Substitutions in a minibinder against a bacterial conjugal transfer protein

The surface that the binder covered on its target, a bacterial conjugal transfer protein, consisted of an exposed β-strand edge, a neighboring tyrosine and proline, and several charged side chains around them. All structures and binding outcomes described here came from computation, and none was measured.

Target sequence: MNNLYRIHCPVCRNKTRDRIREDTVLKNYPLYCPKCKQETLIKVKNLQITTITEPDTLDAEPMNL

Starting minibinder, 83 residues: GDYDFEVPLRRHGNYFIVNIDMVRMVGGMPEPRHVAFLVSKRASERAVLRILREIARENPEMGLSERSARRMARRTALLLRMQ

Backbone model:
């Protein structure tokens, strides 16, 4: 059984409501921080979280977030 | 081999978060994998496939075959049209 891990906000380090497994791969995923009240696009692999400032691979359509 | 998979969608504003829960057998043992990404509500099968190909390229250990990626993209596009 895979464990669930809370994602911490990359800006303020507060726990968010999003949970991931060790095998989870996130690409251009919208992480909402309830403390900062900001949405950040992130990439996750092997429980390593990276912020994305320019989502150049989301799809062929423009992103309006 | 190929993955067995489900594609639960979650609405996120004017987008959907595509979750793909997939499993394959490796040495007789189930190996689960989870991916998630944003798409627009009107994303085409081709747009989804492009994202899955990038995930496959960036994560070669998943063993995500072109065949599985195409099947997942087709299923995702069909589900998006039903929304």
């Amino acid at each position: 059984m895979n464990n669930l891990y809370r994602i911490h906000c990359p800006v303020c380090r507060n726990k968010t409501r999003d949970r991931i497994r060790e095998d989870t791969v996130l690409k251009n995923y919208p992480l909402y921080c309830p403390k900062c009240k900001q949405e950040t696009l992130i990439k996750v692999k092997n429980l390593q979280i990276t912020t994305i400032t320019e989502p150049d691979t989301l799809d062929a359509e423009p992103m309006n977030l | 081999g190929d993955y067995d998979f489900e594609v639960p969608l979650r609405r996120h504003g004017n987008y959907f978060i595509v979750n793909i829960d997939m499993v394959r057998m490796v040495g007789g043992m189930p190996e689960p994998r989870h991916v998630a990404f944003l798409v627009s509500k009107r994303a085409s099968e081709r747009a989804v496939l492009r994202i899955l190909r990038e995930i496959a390229r960036e994560n070669p250990e998943m063993g995500l075959s072109e065949r599985s990626a195409r099947r997942m993209a087709r299923r995702t596009a069909l589900l998006l049209r039903m929304q």

In the starting model, the binder's fourth strand paired with the target through backbone hydrogen bonds from binder H34 and A36 to target V25 and K27. Binder I17 lay against target Y29 and P30, while the first helix and the loop after it reached target K27 and K45. Each design was compared with its parent, the best design up to that point.

H34→I, in the binder's fourth strand, was predicted to diminish binding. Isoleucine kept the backbone pairing with target V25 and rested against R21 and T24, but the hydrogen bonds to target T24 and D23 disappeared, as did the contact of binder A36 with target Y29. A nonpolar side chain probably could not replace the polar interaction that histidine made.

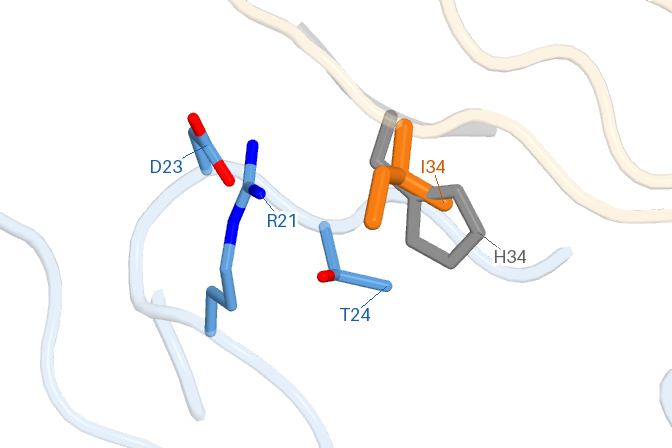
H34→I beside target R21, D23 and T24, with the old side chain in gray, the new one in orange and target residues in blue. These views use one predicted model apiece and draw its polar contacts as dashes; only those that persist from model to model count as bonds in the text.

The combination H12→K/I51→L/E54→N was predicted to destabilize the complex severely. On the second strand, K12 stayed against target P30 and formed a salt bridge with E39. In the first helix, L51 reached target K27 and E61, but N54 gave up both the salt bridge and the packing that glutamate had made with target K27. Losing that charge pair was a plausible cause, though the three substitutions were not tested separately.

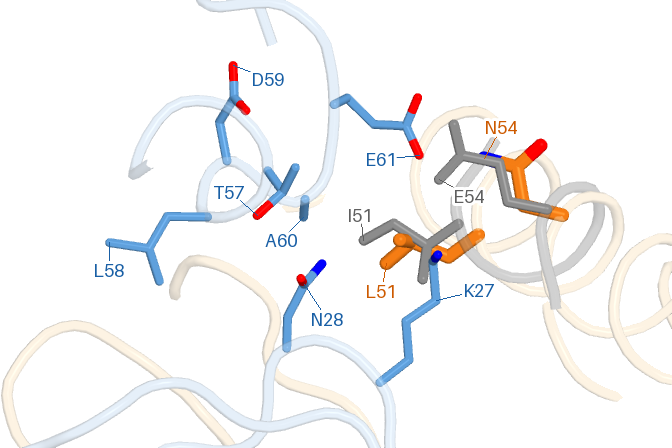
I51→L and E54→N with target K27, N28 and the stretch from T57 to E61.

With R33→A, in the fourth strand, predicted binding diminished. Arginine had only grazed target R21 and D23. Alanine made a backbone hydrogen bond to D23, and binder M62 settled against target V25, so the contacts did not account for the decline.

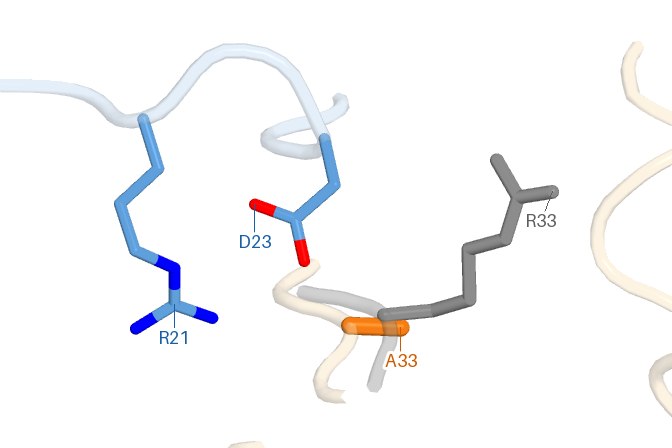
R33→A near target R21 and D23.

A47→T, in the first helix, left predicted binding about the same. Threonine touched target D59, where alanine had had no lasting partner, but this contact outside the main site brought no evident benefit, and the parent was retained.

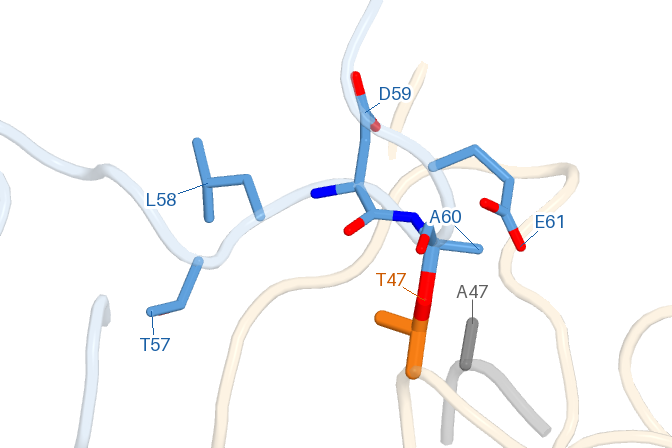
A47→T alongside target residues T57 through E61.

Reversing a charge on the second strand with R10→E also made little difference to the predicted stability of the complex. Arginine's hydrogen bond to target Y29 vanished and glutamate found no replacement, suggesting that this bond contributed little. The substitution was not kept.

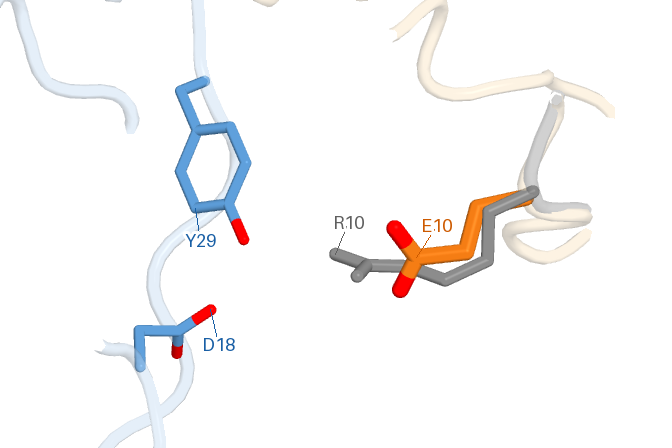
R10→E with target D18 and Y29.

M62→Y, in the loop after the first helix, was predicted to destabilize the complex. Methionine had scarcely reached target V25, whereas tyrosine lay against it and hydrogen-bonded to the backbone of target D23. Binder N59, however, lost its own contact with V25, so the larger ring may have gained its place at a neighbor's expense.

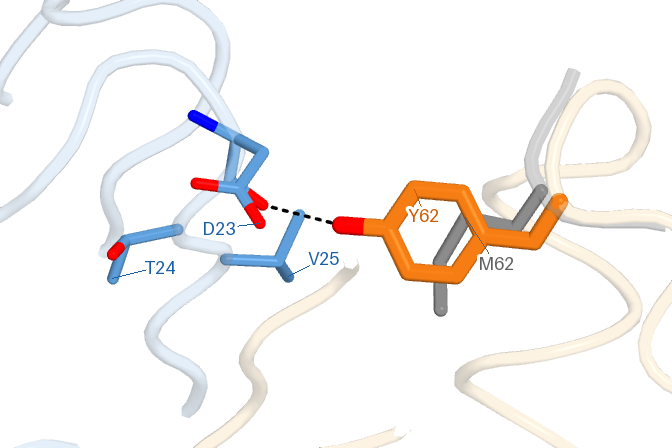
M62→Y next to target D23, T24 and V25.

Y15→R, on the third strand, was predicted to boost binding, and this design became the parent. Tyrosine had brushed target L58 and P62, and arginine brushed only L58, so direct contacts did not explain the gain. Longer-range attraction to the acidic residues near the target's C-terminus was one possibility.

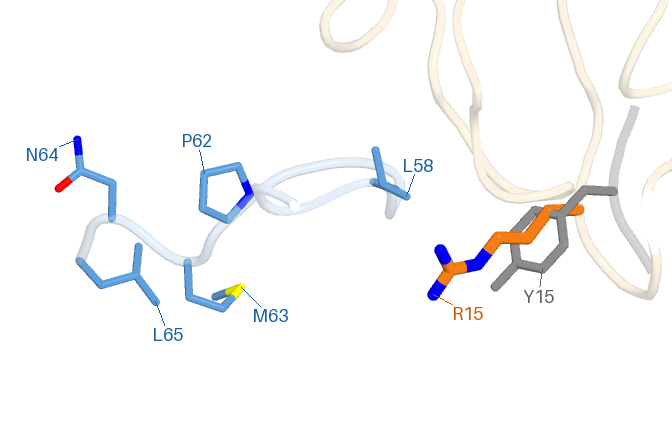
Y15→R with target L58 and residues P62 through L65.

The design carrying G1→S/E58→D/A69→M was predicted to stabilize the complex, and all three substitutions were carried forward. Neither the binder's N-terminal residue nor position 69, in the second helix, had a persistent target contact before or after. In the first helix, the shorter D58 kept the backbone hydrogen bond to target K45 but lost glutamate's salt bridges to target K27 and K43. These changes offered no clear reason for the improvement, and no single substitution could be credited.

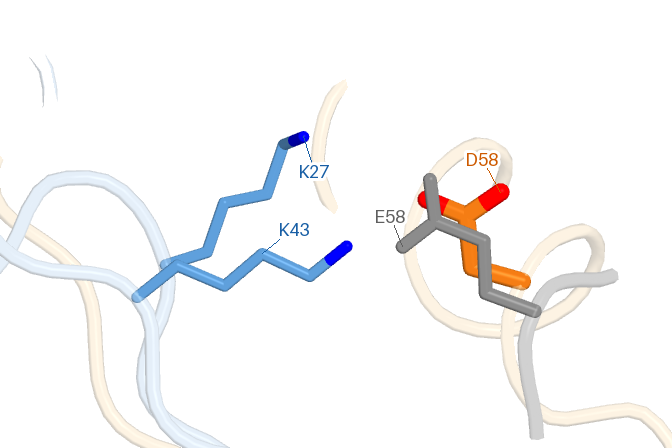
E58→D near target K27 and K43.

R33→W boosted predicted binding and joined the parent. Where arginine had made only glancing contacts, tryptophan lay across target D23 and V25, and the hydrogen bond from binder H34 to D23 became one between the two backbones. The broad ring probably covered the exposed valine and supported the strand pairing. That reading also fitted the poorer result with alanine, which offered very little surface.

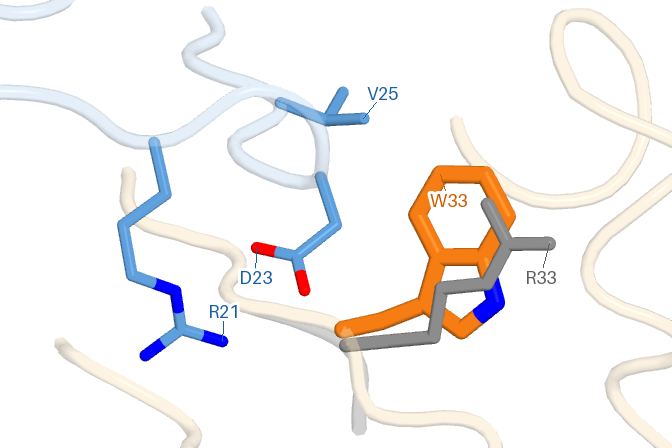
R33→W with target R21, D23 and V25.

Predicted binding was essentially unchanged by E61→K, in the loop after the first helix, and the parent stayed. The salt bridge to target K45 was lost, along with the hydrogen bond from binder N59 to that lysine, while K61 merely skimmed target N46. These polar contacts with K45 therefore seemed dispensable, as is common for charge pairs exposed to water.

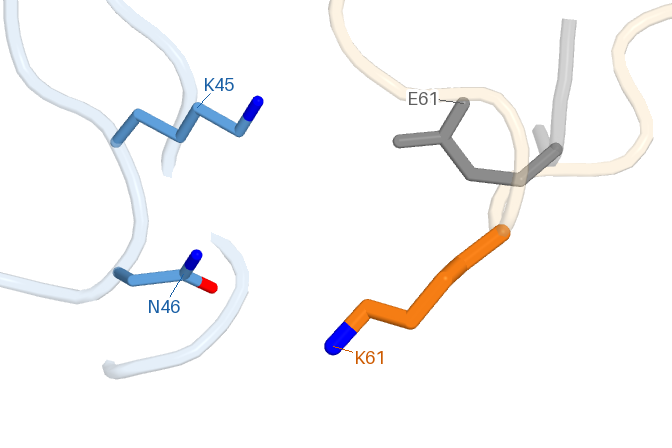
E61→K beside target K45 and N46.

On the third strand, I17→K was predicted to diminish binding sharply. Isoleucine had rested on both Y29 and P30 of the target. Lysine still touched Y29 and hydrogen-bonded to it, but it left P30, the binder shifted on the target, and binder R10 lost its bond to Y29. A flexible, charged side chain was probably a poor match for this largely nonpolar patch.

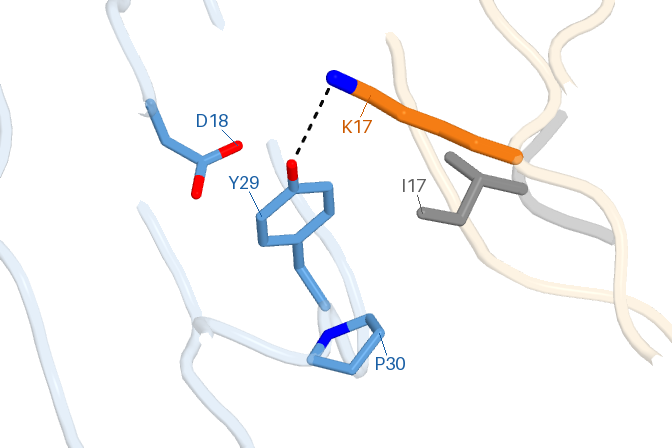
I17→K with target D18, Y29 and P30.

N59→I, in the loop after the first helix, was predicted neither to stabilize nor to destabilize the complex appreciably, and it was not adopted. Isoleucine preserved the packing against target V25 and K45 without asparagine's hydrogen bond to K45. Binder E61 also lost its salt bridge to that lysine, and binder H12 its packing against target E39. Once more, the polar contacts at K45 appeared to matter little.

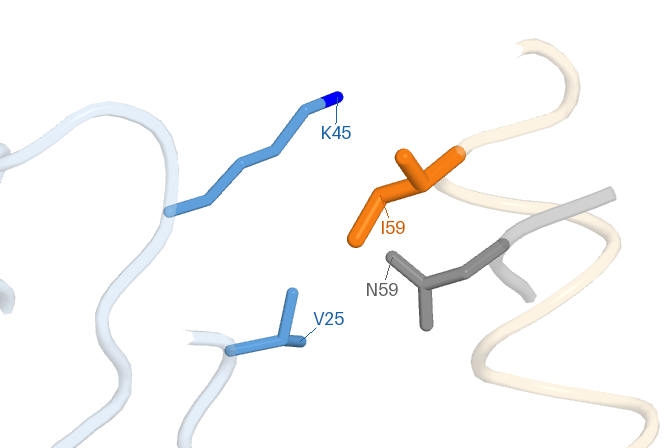
N59→I near target V25 and K45.

A large drop in predicted binding followed H34→P. Proline touched target R21 and T24 and remained paired with V25, but lost the backbone bond to D23 and the hydrogen bond to T24. Binder W33 also came away from target V25, and new polar contacts from binder P32, W33 and D58 did not compensate. Proline lacks a backbone NH and restricts the chain's shape, which likely disturbed the pairing strand.

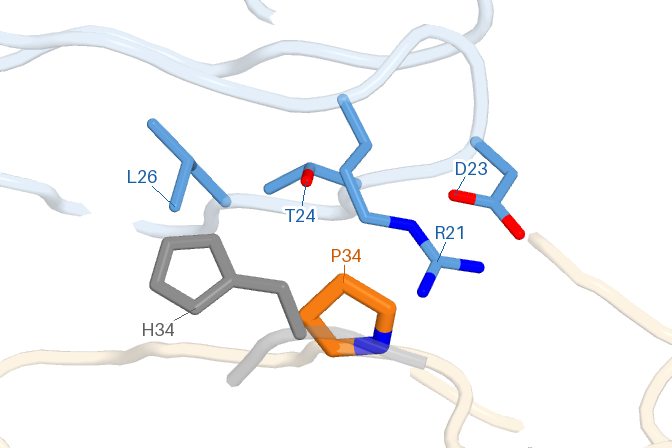
H34→P with target R21, D23, T24 and L26.

Together, I17→P/F37→V/I51→V were predicted to destabilize the complex greatly. In the parent, I17 had covered target Y29 and P30, F37 had lain along target K27, and I51 had just reached that lysine. The new design could not be placed reliably on the target, so its contacts were unknown. Proline may have distorted the third strand, though the two valines could have shared the blame.

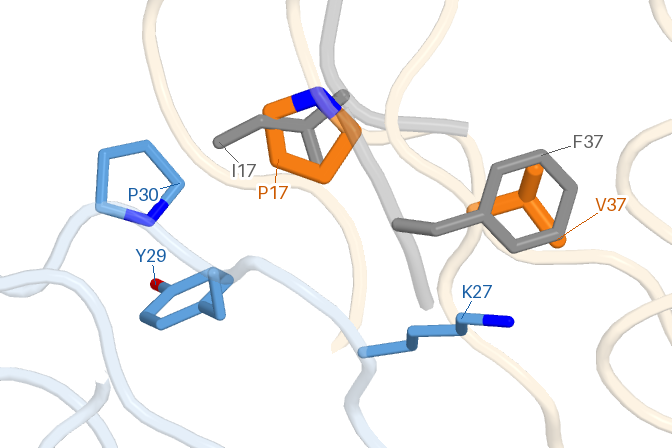
I17→P and F37→V with target K27, Y29 and P30.

I17→Y strongly diminished predicted binding. Tyrosine kept the contacts with target Y29 and P30 and added a hydrogen bond to the P30 backbone, while binder D21 and W33 gained polar contacts elsewhere. However, binder H12 no longer packed against target P30 and E39, nor binder F37 against target K27. The ring may have been too bulky to let its neighbors sit closely.

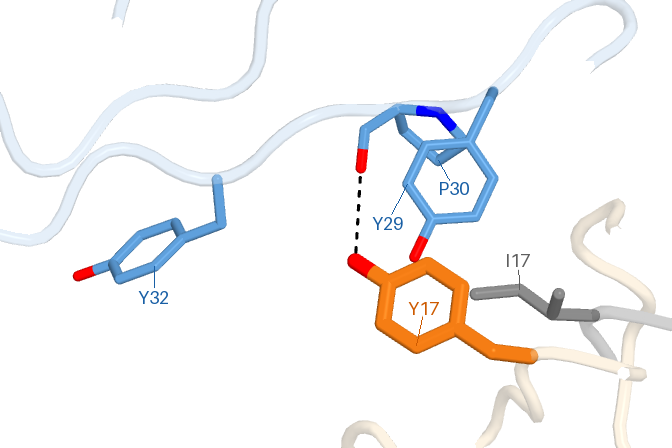
I17→Y beside target Y29, P30 and Y32.

P32→R, in the fourth strand, had no clear effect on predicted binding and was left out. Proline had lightly touched target N2, R21 and D23, and arginine made only a faint contact with D23, consistent with a position on the fringe of the interface. Binder H12 lost its packing against target E39 without apparent cost.

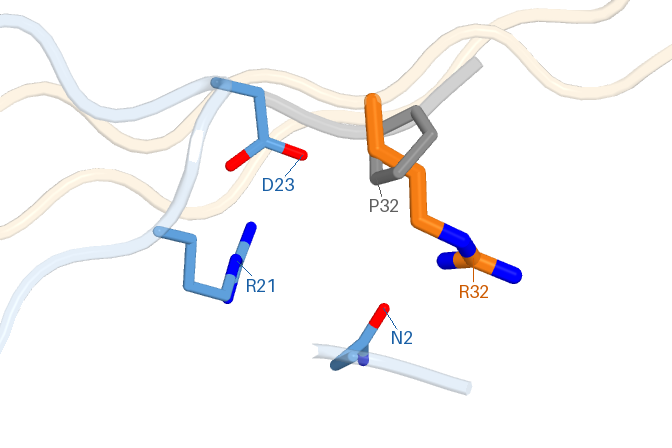
P32→R near target N2, R21 and D23.

For A36→S/I51→M/I55→E, the prediction was a much less stable complex. A36 had paired with the backbone of target V25 and K27 and tucked against Y29, while I55 and, marginally, I51 had touched target K27. No dependable bound arrangement emerged for this design. Adding polarity at two nonpolar contact positions may have been costly, but the individual effects could not be separated.

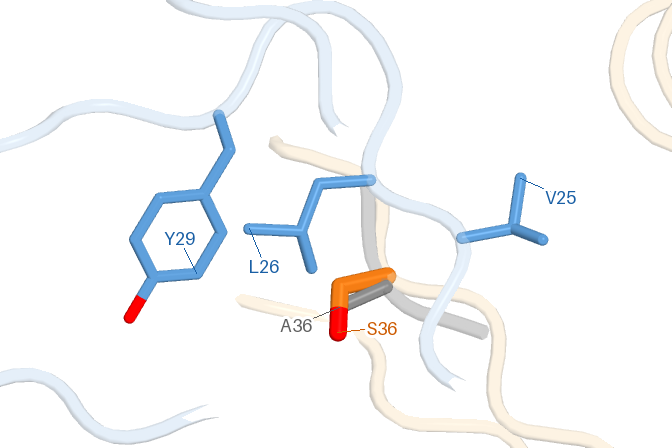
A36→S, with the variant laid onto the parent's pose, beside target V25, L26 and Y29.

The best design overall was the one produced by R33→W. It carried G1→S/Y15→R/R33→W/E58→D/A69→M, had a confidently modelled interface, and was predicted to bind far better than the starting design.

Final sequence: SDYDFEVPLRRHGNRFIVNIDMVRMVGGMPEPWHVAFLVSKRASERAVLRILREIARDNPEMGLSERSMRRMARRTALLLRMQ

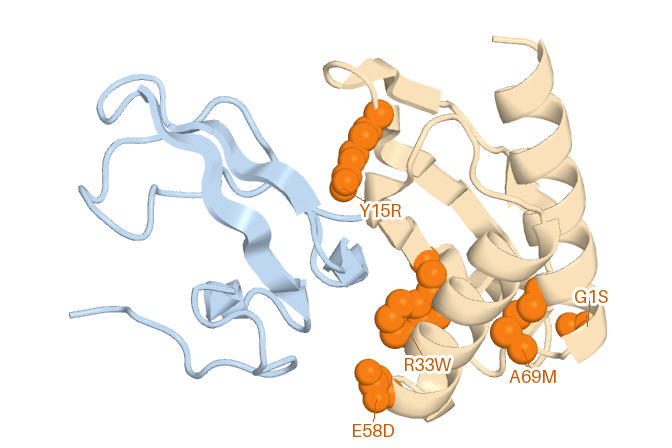
The whole final complex, with the target in pale blue, the binder in pale orange and the side chains that differ from the start as orange spheres.

Taken together, the predictions favored a binder that paired its fourth strand with target D23, V25 and K27 through H34 and A36. Histidine, able to hydrogen-bond to target T24, suited position 34 better than isoleucine or proline. Next to it, position 33 did best with a large aromatic side chain over target D23 and V25. The target's Y29 and P30 favored the compact, nonpolar isoleucine at binder position 17, with binder H12, A36 and L38 completing that cover. Target K27 was held by binder F37, I55 and the acidic E54, an arrangement that appeared worth preserving, although those positions were changed only in combinations.

At the margins, the predictions preferred arginine to tyrosine at binder position 15 and were indifferent to the substitutions tried at 10, 32, 47, 59 and 61. They argued against proline at 34, lysine or a bulky ring at 17, alanine at 33 and tyrosine at 62, and more generally against gaining a hydrogen bond at the price of existing packing on target V25, K27 or P30.